User: What chemical problem does a nanobody face on TsaE, a tRNA threonylcarbamoyladenosine biosynthesis protein from a Chlamydiota bacterium?

Target, possibly a single domain: MIMKSYELNSVEETLSFGQDLAKQLPEGSILCFEGDLASGKTTMIKGIVSGMMDYPQDQVNSPTFVYLNIYEGDRIVYHFDLYRLEDPDEFLAMGFDELLDEGGVTCCIEWPERMAPYLPKPYIKVKLEHLGENRRLVTVLECGHEKI

Starting nanobody: QVQLVESGGGSVQAGGSLRLSCAASGRPIRLLLAAWFRQAPGKERENVAVIDLLSGKTYYAESVKGRFTISRDNAKNTVYLQMNSLKPEDTAVYYCAATQAVPLEPTYEENYNYWGQGTQVTVSS

Co-folded model of the target and the binder:
């Protein structure tokens, strides 16, 4: 298991980190983003999308009023924002599990704990922590190889 | 580029039926919601029905419940609006709309990125 931590000191650095991460992602990666509101999760997802395809960055959004966006260019990214998901069973009722099961498409999940019983394995955890001002600590590690 | 094309509009007497179609063409992309909106003369555009293209879940405006049915044919990339028991108040331009998002409030027109040019429905007394 490889863990990488890095300090990000601006929106531009968060975007660039996402772009670099996108170049290293295996096909069909599932990324789970942990962090409080305004921690930079959506900004990093903007970076990831721009690293994978030519897509208008201003249309990569995670407003609290959207469960799912699909960004489609030469590649495809599914962007889930589950902040408002109160019952994990609603994830299944909306058919979102079918999208995760497709394979071959990068999935970015904000607030993954809201779907916890149904979170597929393996996944890549991207944790963003505030360090004050515009500074963030990002930690990236592979998860889900743990067995019971 | 995705293009939506409505068809099936026209004139009918009150109590009659019409079926609208909305076909998606152009670059094949995954659409997640489709909706019908309508705009009567002098009024704001309003949502009529929504279908979630992944789950099949539907929503209807109160004014059309029980009379209108939204449906889909995924093989043809087409969404339909079956309009029964039409009333003069249903007279409007009907627009098909779609998006690659699943918003919490699917009835708001600002959540839709793709729009048809509209088809006129006229219901005479």
């Amino acid at each position: 298991m490889i863990m990488k931590s890095y300090e990000l000191n601006s929106v531009e650095e968060t975007l660039s980190f996402g772009q670099d991460l996108a170049k290293q992602l295996p096909e069909g990666s599932i990324l789970c983003f942990e962090g409080d509101l305004a921690s930079g999760k959506t900004t990093m997802i903007k970076g990831i999308v721009s690293g994978m395809m030519d897509y208008p960055q201003d249309q990569v959004n995670s407003p609290t009023f959207v469960y799912l966006n699909i960004y489609e260019g030469d590649r495809i990214v599914y962007h889930f924002d589950l902040y408002r998901l109160e019952d994990p069973d609603e994830f299944l009722a909306m058919g979102f599990d079918e999208l995760l099961d497709e394979g071959g498409v990068t999935c970015c999940i904000e607030w993954p704990e809201r779907m916890a019983p149904y979170l597929p394995k393996p996944y890549i955890k991207v944790k963003l922590e505030h360090l004050g001002e515009n500074r963030r600590l990002v930690t990236v590690l592979e998860c889900g190889h743990e067995k019971i | 580029q995705v293009q939506l094309v409505e068809s099936g509009g026209g004139s009918v007497q009150a109590g009659g039926s019409l079926r609208l179609s909305c076909a998606a063409s152009g670059r094949p992309i995954r659409l997640l919601l489709a909706a019908w909106f309508r705009q009567a003369p002098g009024k704001e555009r309003e949502n009529v029905a929504v279908i979630d293209l992944l789950s099949g879940k539907t929503y209807y405006a109160e004014s059309v419940k029980g009379r209108f049915t939204i449906s889909r044919d995924n093989a043809k990339n087409t969404v339909y609006l079956q309009m029964n028991s039409l009333k003069p108040e249903d007279t409007a331009v009907y627009y098909c709309a779609a998006t690659q998002a699943v918003p919490l409030e699917p009835t708001y027109e600002e959540n839709y990125n793709y729009w048809g040019q509209g088809t006129q429905v006229t219901v005479s007394s």

Advisor: It must cover greasy side chains while satisfying exposed backbone and nearby acids. The target offers a strand through Tyr67, Leu68 and Ile70, a hydrophobic patch around Met94, Phe96 and Leu99, and the carboxylates of Glu72 and Glu102. The binder's CDR3 pairs with the strand, CDR2 covers the patch, and CDR1 reaches the acids. Numbering is sequential along each chain, with no antibody scheme.

All structures and binding effects here are a prediction model's best guesses, not measurements.

User: Does R27K+L32H+L54F+A101P push the binder's affinity up or down?

Advisor: Far down, by prediction, with no reliable pose. In the starting design, binder Leu32 rests on target Leu68 and Ile70, and binder Leu54 on Gly95, Phe96 and Leu99. Rings may fit poorly there, but the changes at the lightly touching Arg27 and Ala101 could also contribute.

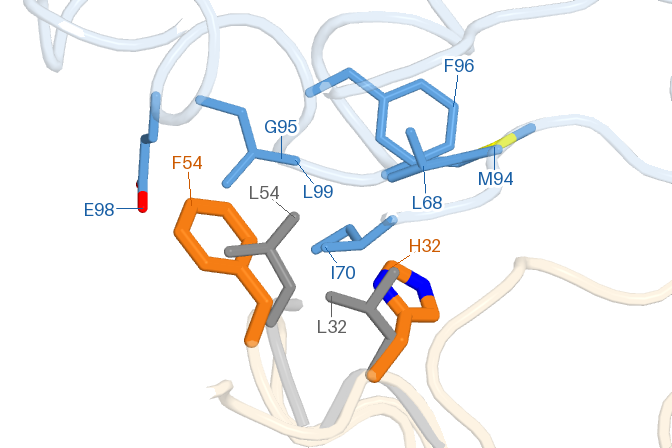
L54F and L32H overlaid on the starting pose, with old side chains gray, new ones orange, and target residues including Leu68, Ile70 and Phe96 blue. These views use one predicted model apiece and draw its polar contacts as dashes; a bond that most other predictions lack is treated as absent in the text.

User: With R30Q+L54P+S55H+E105T, does the binder hold on any differently?

Advisor: Yes, it is predicted to lose hold badly, and its placement becomes uncertain. Glutamine lacks the charge for binder Arg30's salt bridge to target Glu102. CDR2 also changes at Leu54 and at Ser55, which touches target Met94, so no single cause stands out.

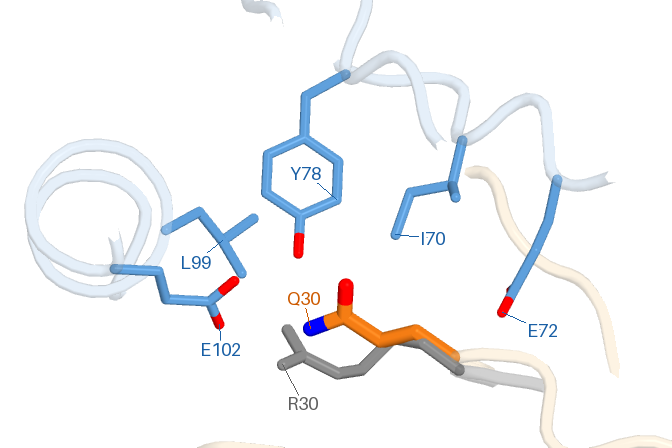
R30Q overlaid on the starting pose, near target Ile70, Glu72 and Glu102.

User: Should P103S be avoided?

Advisor: Yes, predicted binding drops. Pro103 in CDR3 only grazes target Phe65 and Val66. Serine settles against Val66, but binder Leu104 loses its own contact there. Proline's rigidity may help position its neighbor.

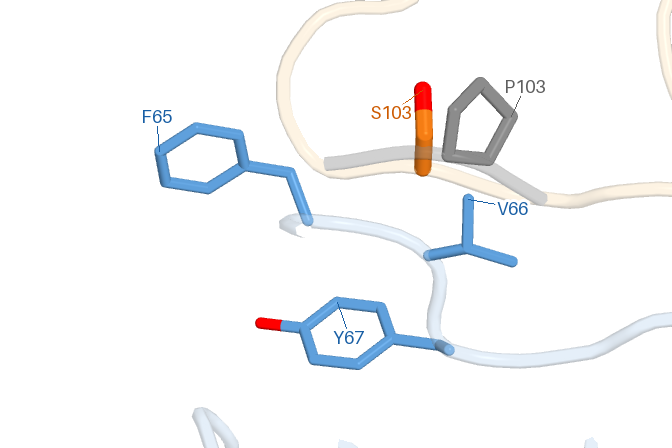
P103S beside target Phe65, Val66 and Tyr67.

User: Does L32F weaken or strengthen binding?

Advisor: It weakens modelled binding greatly, leaving no convincing complex. Phenylalanine is hydrophobic like leucine, so the likely trouble is fitting a broad ring between CDR1 and target Leu68 and Ile70.

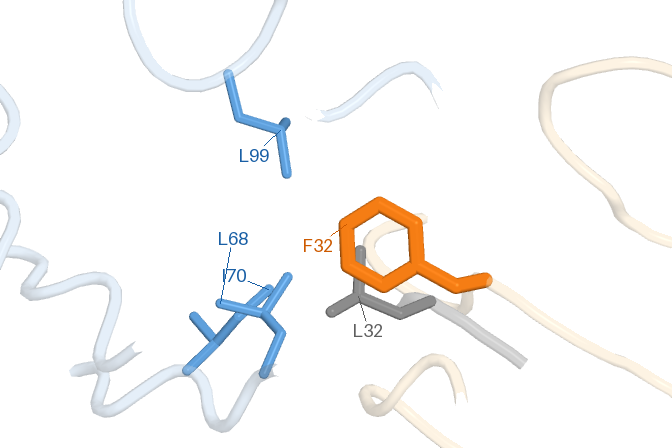
L32F near target Leu68, Ile70 and Leu99.

User: After R30V, how well does the nanobody bind?

Advisor: Probably far less well, as no dependable pose emerges. Arg30 in CDR1 lies against target Ile70, makes a backbone hydrogen bond with Glu72 and pairs with Glu102. Valine has neither the reach nor the charge for that salt bridge.

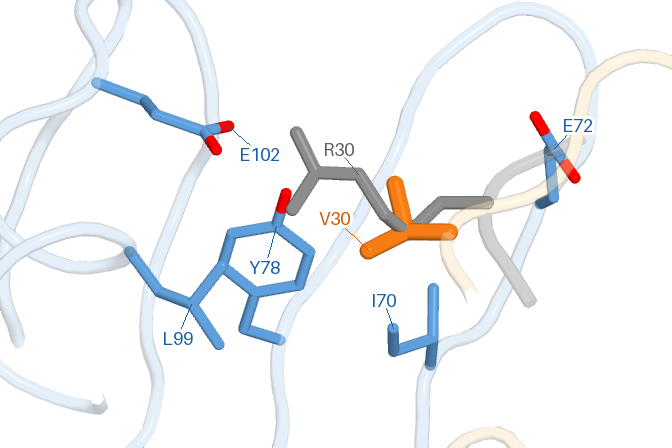
R30V near target Ile70, Glu72 and Glu102.

User: Does binding go down after R27S+L54G+V102T+E105D?

Advisor: Yes, steeply in the prediction, with no settled pose. Glycine strips the binder's side chain from position 54, while threonine puts a hydroxyl where Val102 meets target Leu68 and Phe96. Both plausibly cost hydrophobic contact, though this candidate cannot separate its mutations.

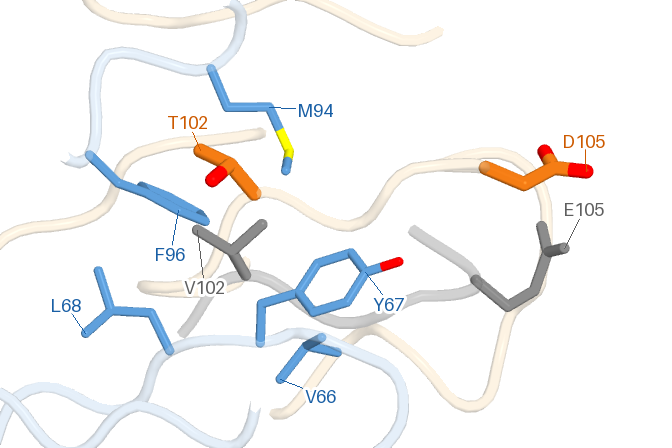
V102T and E105D, with target Tyr67, Leu68 and Phe96.

User: Which way does V102Y move affinity?

Advisor: Neither direction, the model suggests. Tyrosine keeps this CDR3 position's backbone hydrogen bonds to target Tyr67 and Leu68 and its packing on Leu68 and Phe96, adding contact with Tyr67 and Met94. The ring fits without an evident benefit, so valine stays.

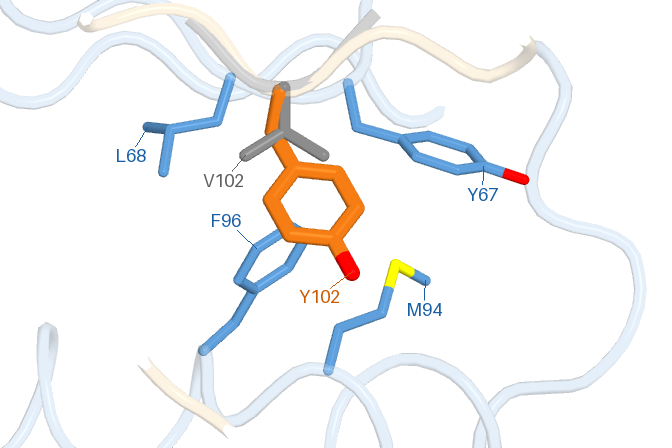
V102Y among target Tyr67, Leu68, Met94 and Phe96.

User: Does swapping in R27S+L54D change the binder's grip?

Advisor: Yes, the predicted grip is much poorer, and the pose is unresolved. Binder Arg27 only brushes target Gly73, so suspicion falls more on Asp54, which would bring a charge against Phe96 and Leu99. That remains an inference.

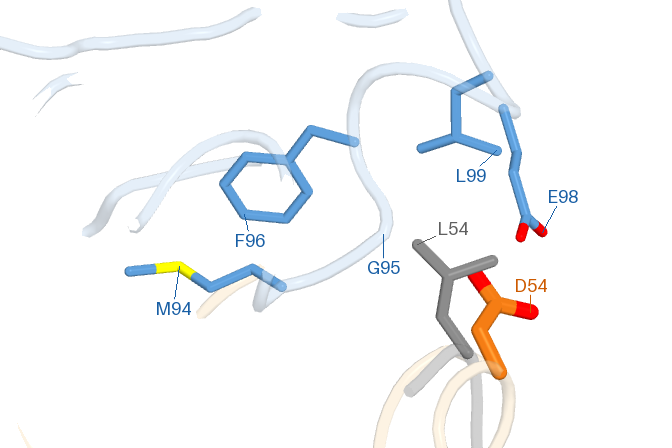
L54D overlaid on the starting pose, near target Phe96, Glu98 and Leu99.

User: Is S55R+A101E+V102L+L104P one to avoid?

Advisor: Yes, expected binding falls sharply, with no trustworthy pose. Binder Leu104 forms a backbone hydrogen bond with target Phe65 and nestles against Phe65, Val66, Tyr67 and Arg84. Proline has no amide hydrogen and could disrupt that pairing, although the other mutations may matter too.

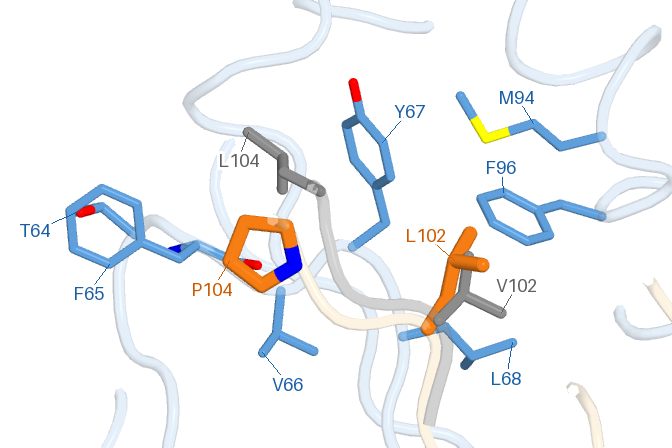
L104P and V102L overlaid on the starting pose, along target Phe65, Val66, Tyr67 and Leu68.

User: Does L54F alone strengthen or weaken binding?

Advisor: It weakens predicted binding severely, and the binder has no clear placement. The patch at target Gly95, Phe96 and Leu99 seems to need leucine's shape as well as its greasiness.

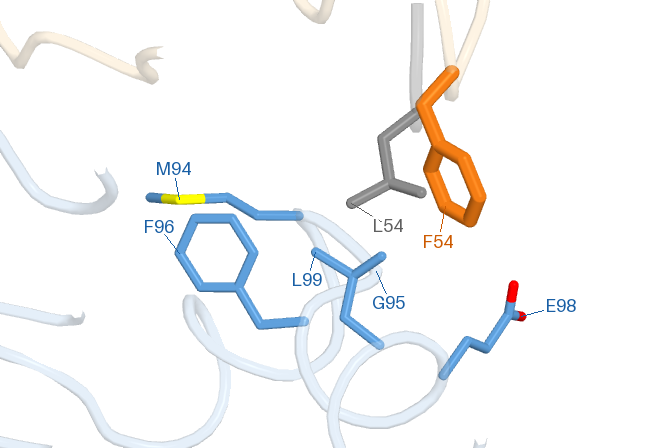
L54F beside target Gly95, Phe96 and Leu99.

User: How well does it bind after I29K+E109L?

Advisor: Probably better, and this candidate becomes the current lead. Lys29 in CDR1 keeps isoleucine's contact with target Glu72 and adds a hydrogen bond to its backbone, while binder Arg30 gains one to target Tyr78. A positive charge plausibly suits this acidic edge. Position 109 in CDR3 makes no lasting contact either way, but may share the credit.

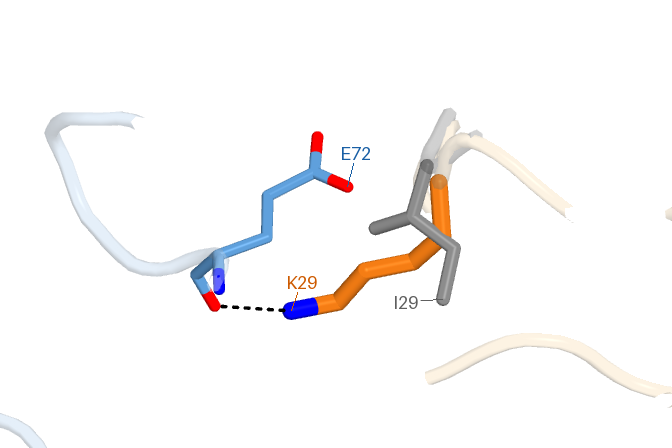
I29K next to target Glu72.

User: Does D52S bring binding down?

Advisor: No, the prediction goes up, so the mutation joins the current lead. Neither aspartate nor serine at this CDR2 position touches the target consistently, so contacts don't explain it. Shedding a negative charge near an acidic target might help.

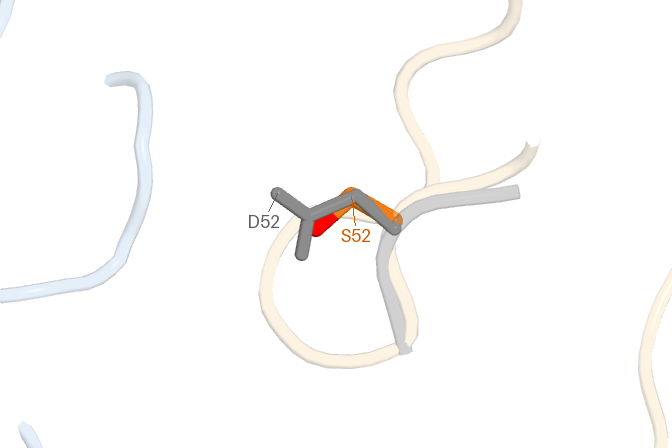
D52S, with no target residue close enough to draw.

User: Is affinity pushed up or down by L54N+L104V?

Advisor: Well down from the current lead, as computed. Binder Asn54 hydrogen-bonds to the backbone of target Met94 and Gly95 but gives up leucine's packing on Phe96 and Leu99. Binder Val104 keeps its bond to Phe65 but loses Val66. The new polar bonds apparently cannot repay the lost packing.

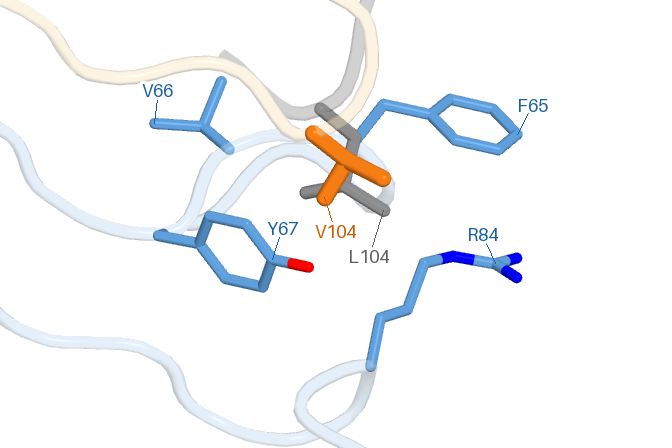
L104V near target Phe65, Val66, Tyr67 and Arg84.

User: Does the binder hold differently with R30K+L104I?

Advisor: Not really; predicted binding is about level, and the current lead stands. Binder Lys30 preserves the salt bridge to target Glu102, trading the Tyr78 hydrogen bond for packing on Tyr78 and Leu99. Binder Ile104 loses Val66 but retains Phe65, Tyr67 and Arg84. Since isoleucine gives up the same contact as valine, position 54 looks the likelier culprit in the previous candidate.

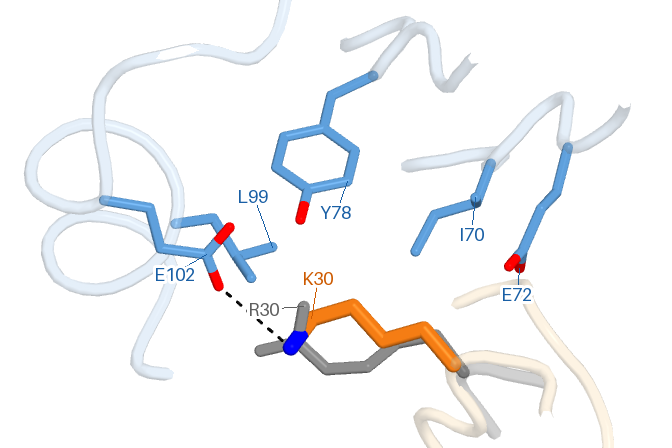
R30K among target Ile70, Tyr78, Leu99 and Glu102.

User: Should I steer clear of L54Q?

Advisor: Yes, modelled binding drops heavily. Binder Gln54 gains a hydrogen bond to target Glu98 and still touches Leu99, but leaves Phe96. Covering that aromatic ring seems worth more than the polar bond.

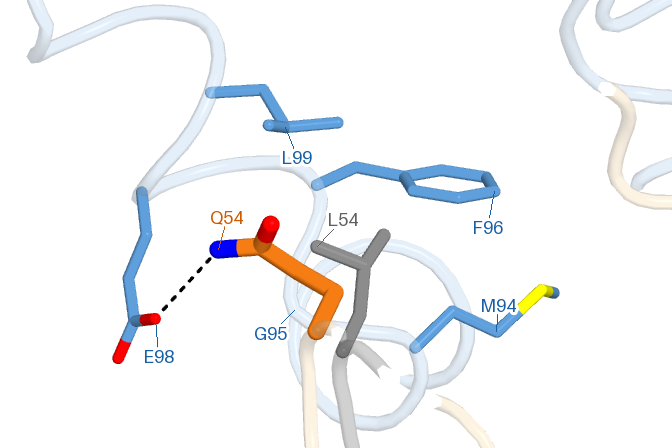
L54Q near target Phe96, Glu98 and Leu99.

User: Is binding weaker or stronger with R30S+L54A+Q100W+L104F?

Advisor: Far weaker, by prediction, with no credible pose. Ser30 cannot form the salt bridge to target Glu102, and Ala54 offers the patch little. Bulky rings also replace binder Gln100, which hydrogen-bonds to target Ile70 and Glu72, and Leu104. Any of these could contribute.

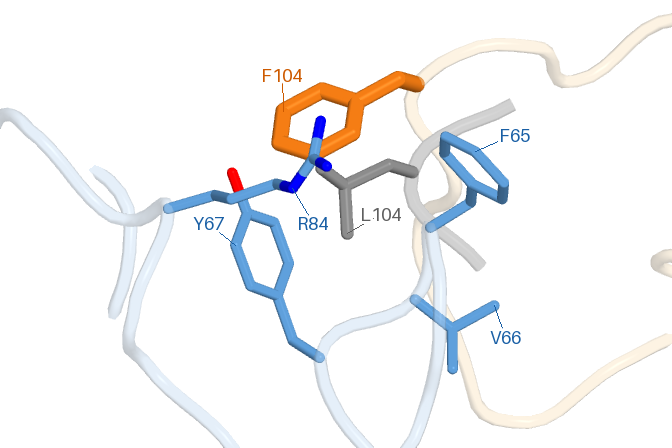
L104F near target Phe65, Tyr67 and Arg84.

User: How does binding fare after S55G+A101S+L104W+E105W?

Advisor: It is probably weaker than the current lead's. Binder Ser101 gains a hydrogen bond to target Asn69, Trp104 keeps leucine's contacts, and Trp105 leans on Phe65, while Gly55 nearly loses Met94. That loss, or a more flexible CDR2, might outweigh the additions, but the cause is unclear.

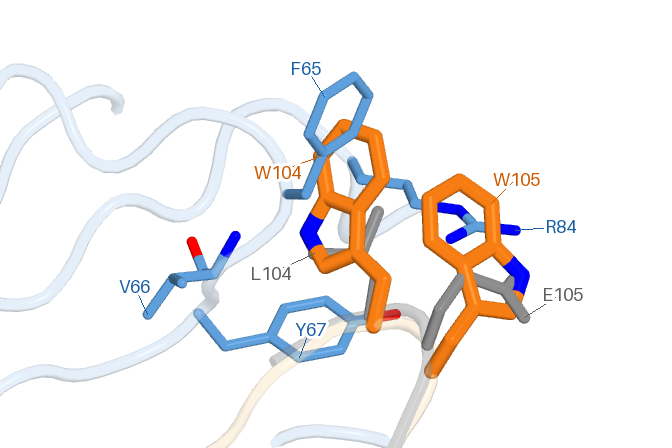
L104W and E105W by target Phe65, Val66, Tyr67 and Arg84.

User: Does binding fall with R30K+L32A+L104I+Y108L?

Advisor: No, it is predicted to rise, making this the current lead. Lys30 and Ile104 behave much as they did when neutral together, which points to L32A, Y108L or the combination. Binder Ala32 leaves target Leu68 and only skims Ile70, and position 108 has no stable contact before or after. Binder Pro28 now rests on target Glu72 and Lys29 makes a backbone hydrogen bond with it, while Gln100 loses its bond there. A smaller residue 32 may let CDR1 settle differently.

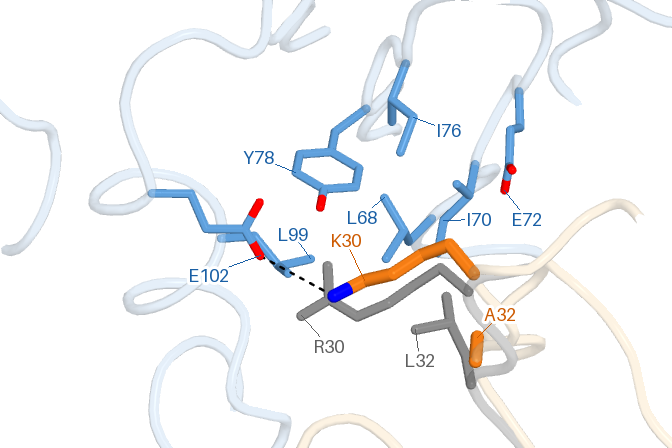
R30K and L32A near target Leu68, Ile70, Glu72 and Glu102.

User: Which design comes out best overall?

Advisor: That one, carrying I29K+R30K+L32A+D52S+L104I+Y108L+E109L. It is predicted to bind far better than the start, with a confidently modelled interface.

Its sequence: QVQLVESGGGSVQAGGSLRLSCAASGRPKKLALAAWFRQAPGKERENVAVISLLSGKTYYAESVKGRFTISRDNAKNTVYLQMNSLKPEDTAVYYCAATQAVPIEPTLLENYNYWGQGTQVTVSS

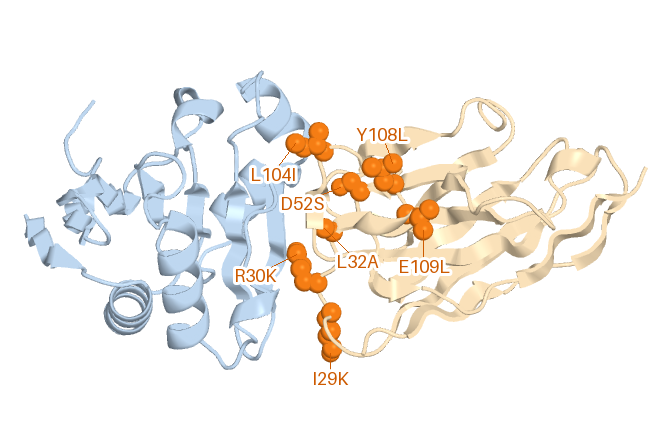
The final complex, with the target pale blue, the binder pale orange, and side chains that differ from the start as orange spheres.

User: So what does this target want from a binder?

Advisor: The predictions favor a CDR3 whose backbone pairs with the target through binder Gln100 to Ile70, Val102 to Tyr67 and Leu68, and Ile104 to Phe65. Position 102 accepts valine or tyrosine against Leu68 and Phe96, position 104 suits leucine or isoleucine, and proline is preferred to serine between them.

In CDR2, they favor Leu54 over target Phe96 and Leu99, with Ser55 beside Met94. Every candidate replacing that leucine fares far worse, including phenylalanine and glutamine on their own.

In CDR1, they favor a long, positive side chain at position 30, arginine or lysine, to cross target Ile70 and reach Glu102. Binder Arg27, Pro28 and Lys29 gather around target Glu72, with Arg27 forming a salt bridge in the final design. Serine is also preferred to aspartate at binder position 52, despite making no steady contact.

They argue against removing the charge at 30, placing a bulky ring at 32 or 54, and trading hydrophobic cover of Phe96 for extra hydrogen bonds.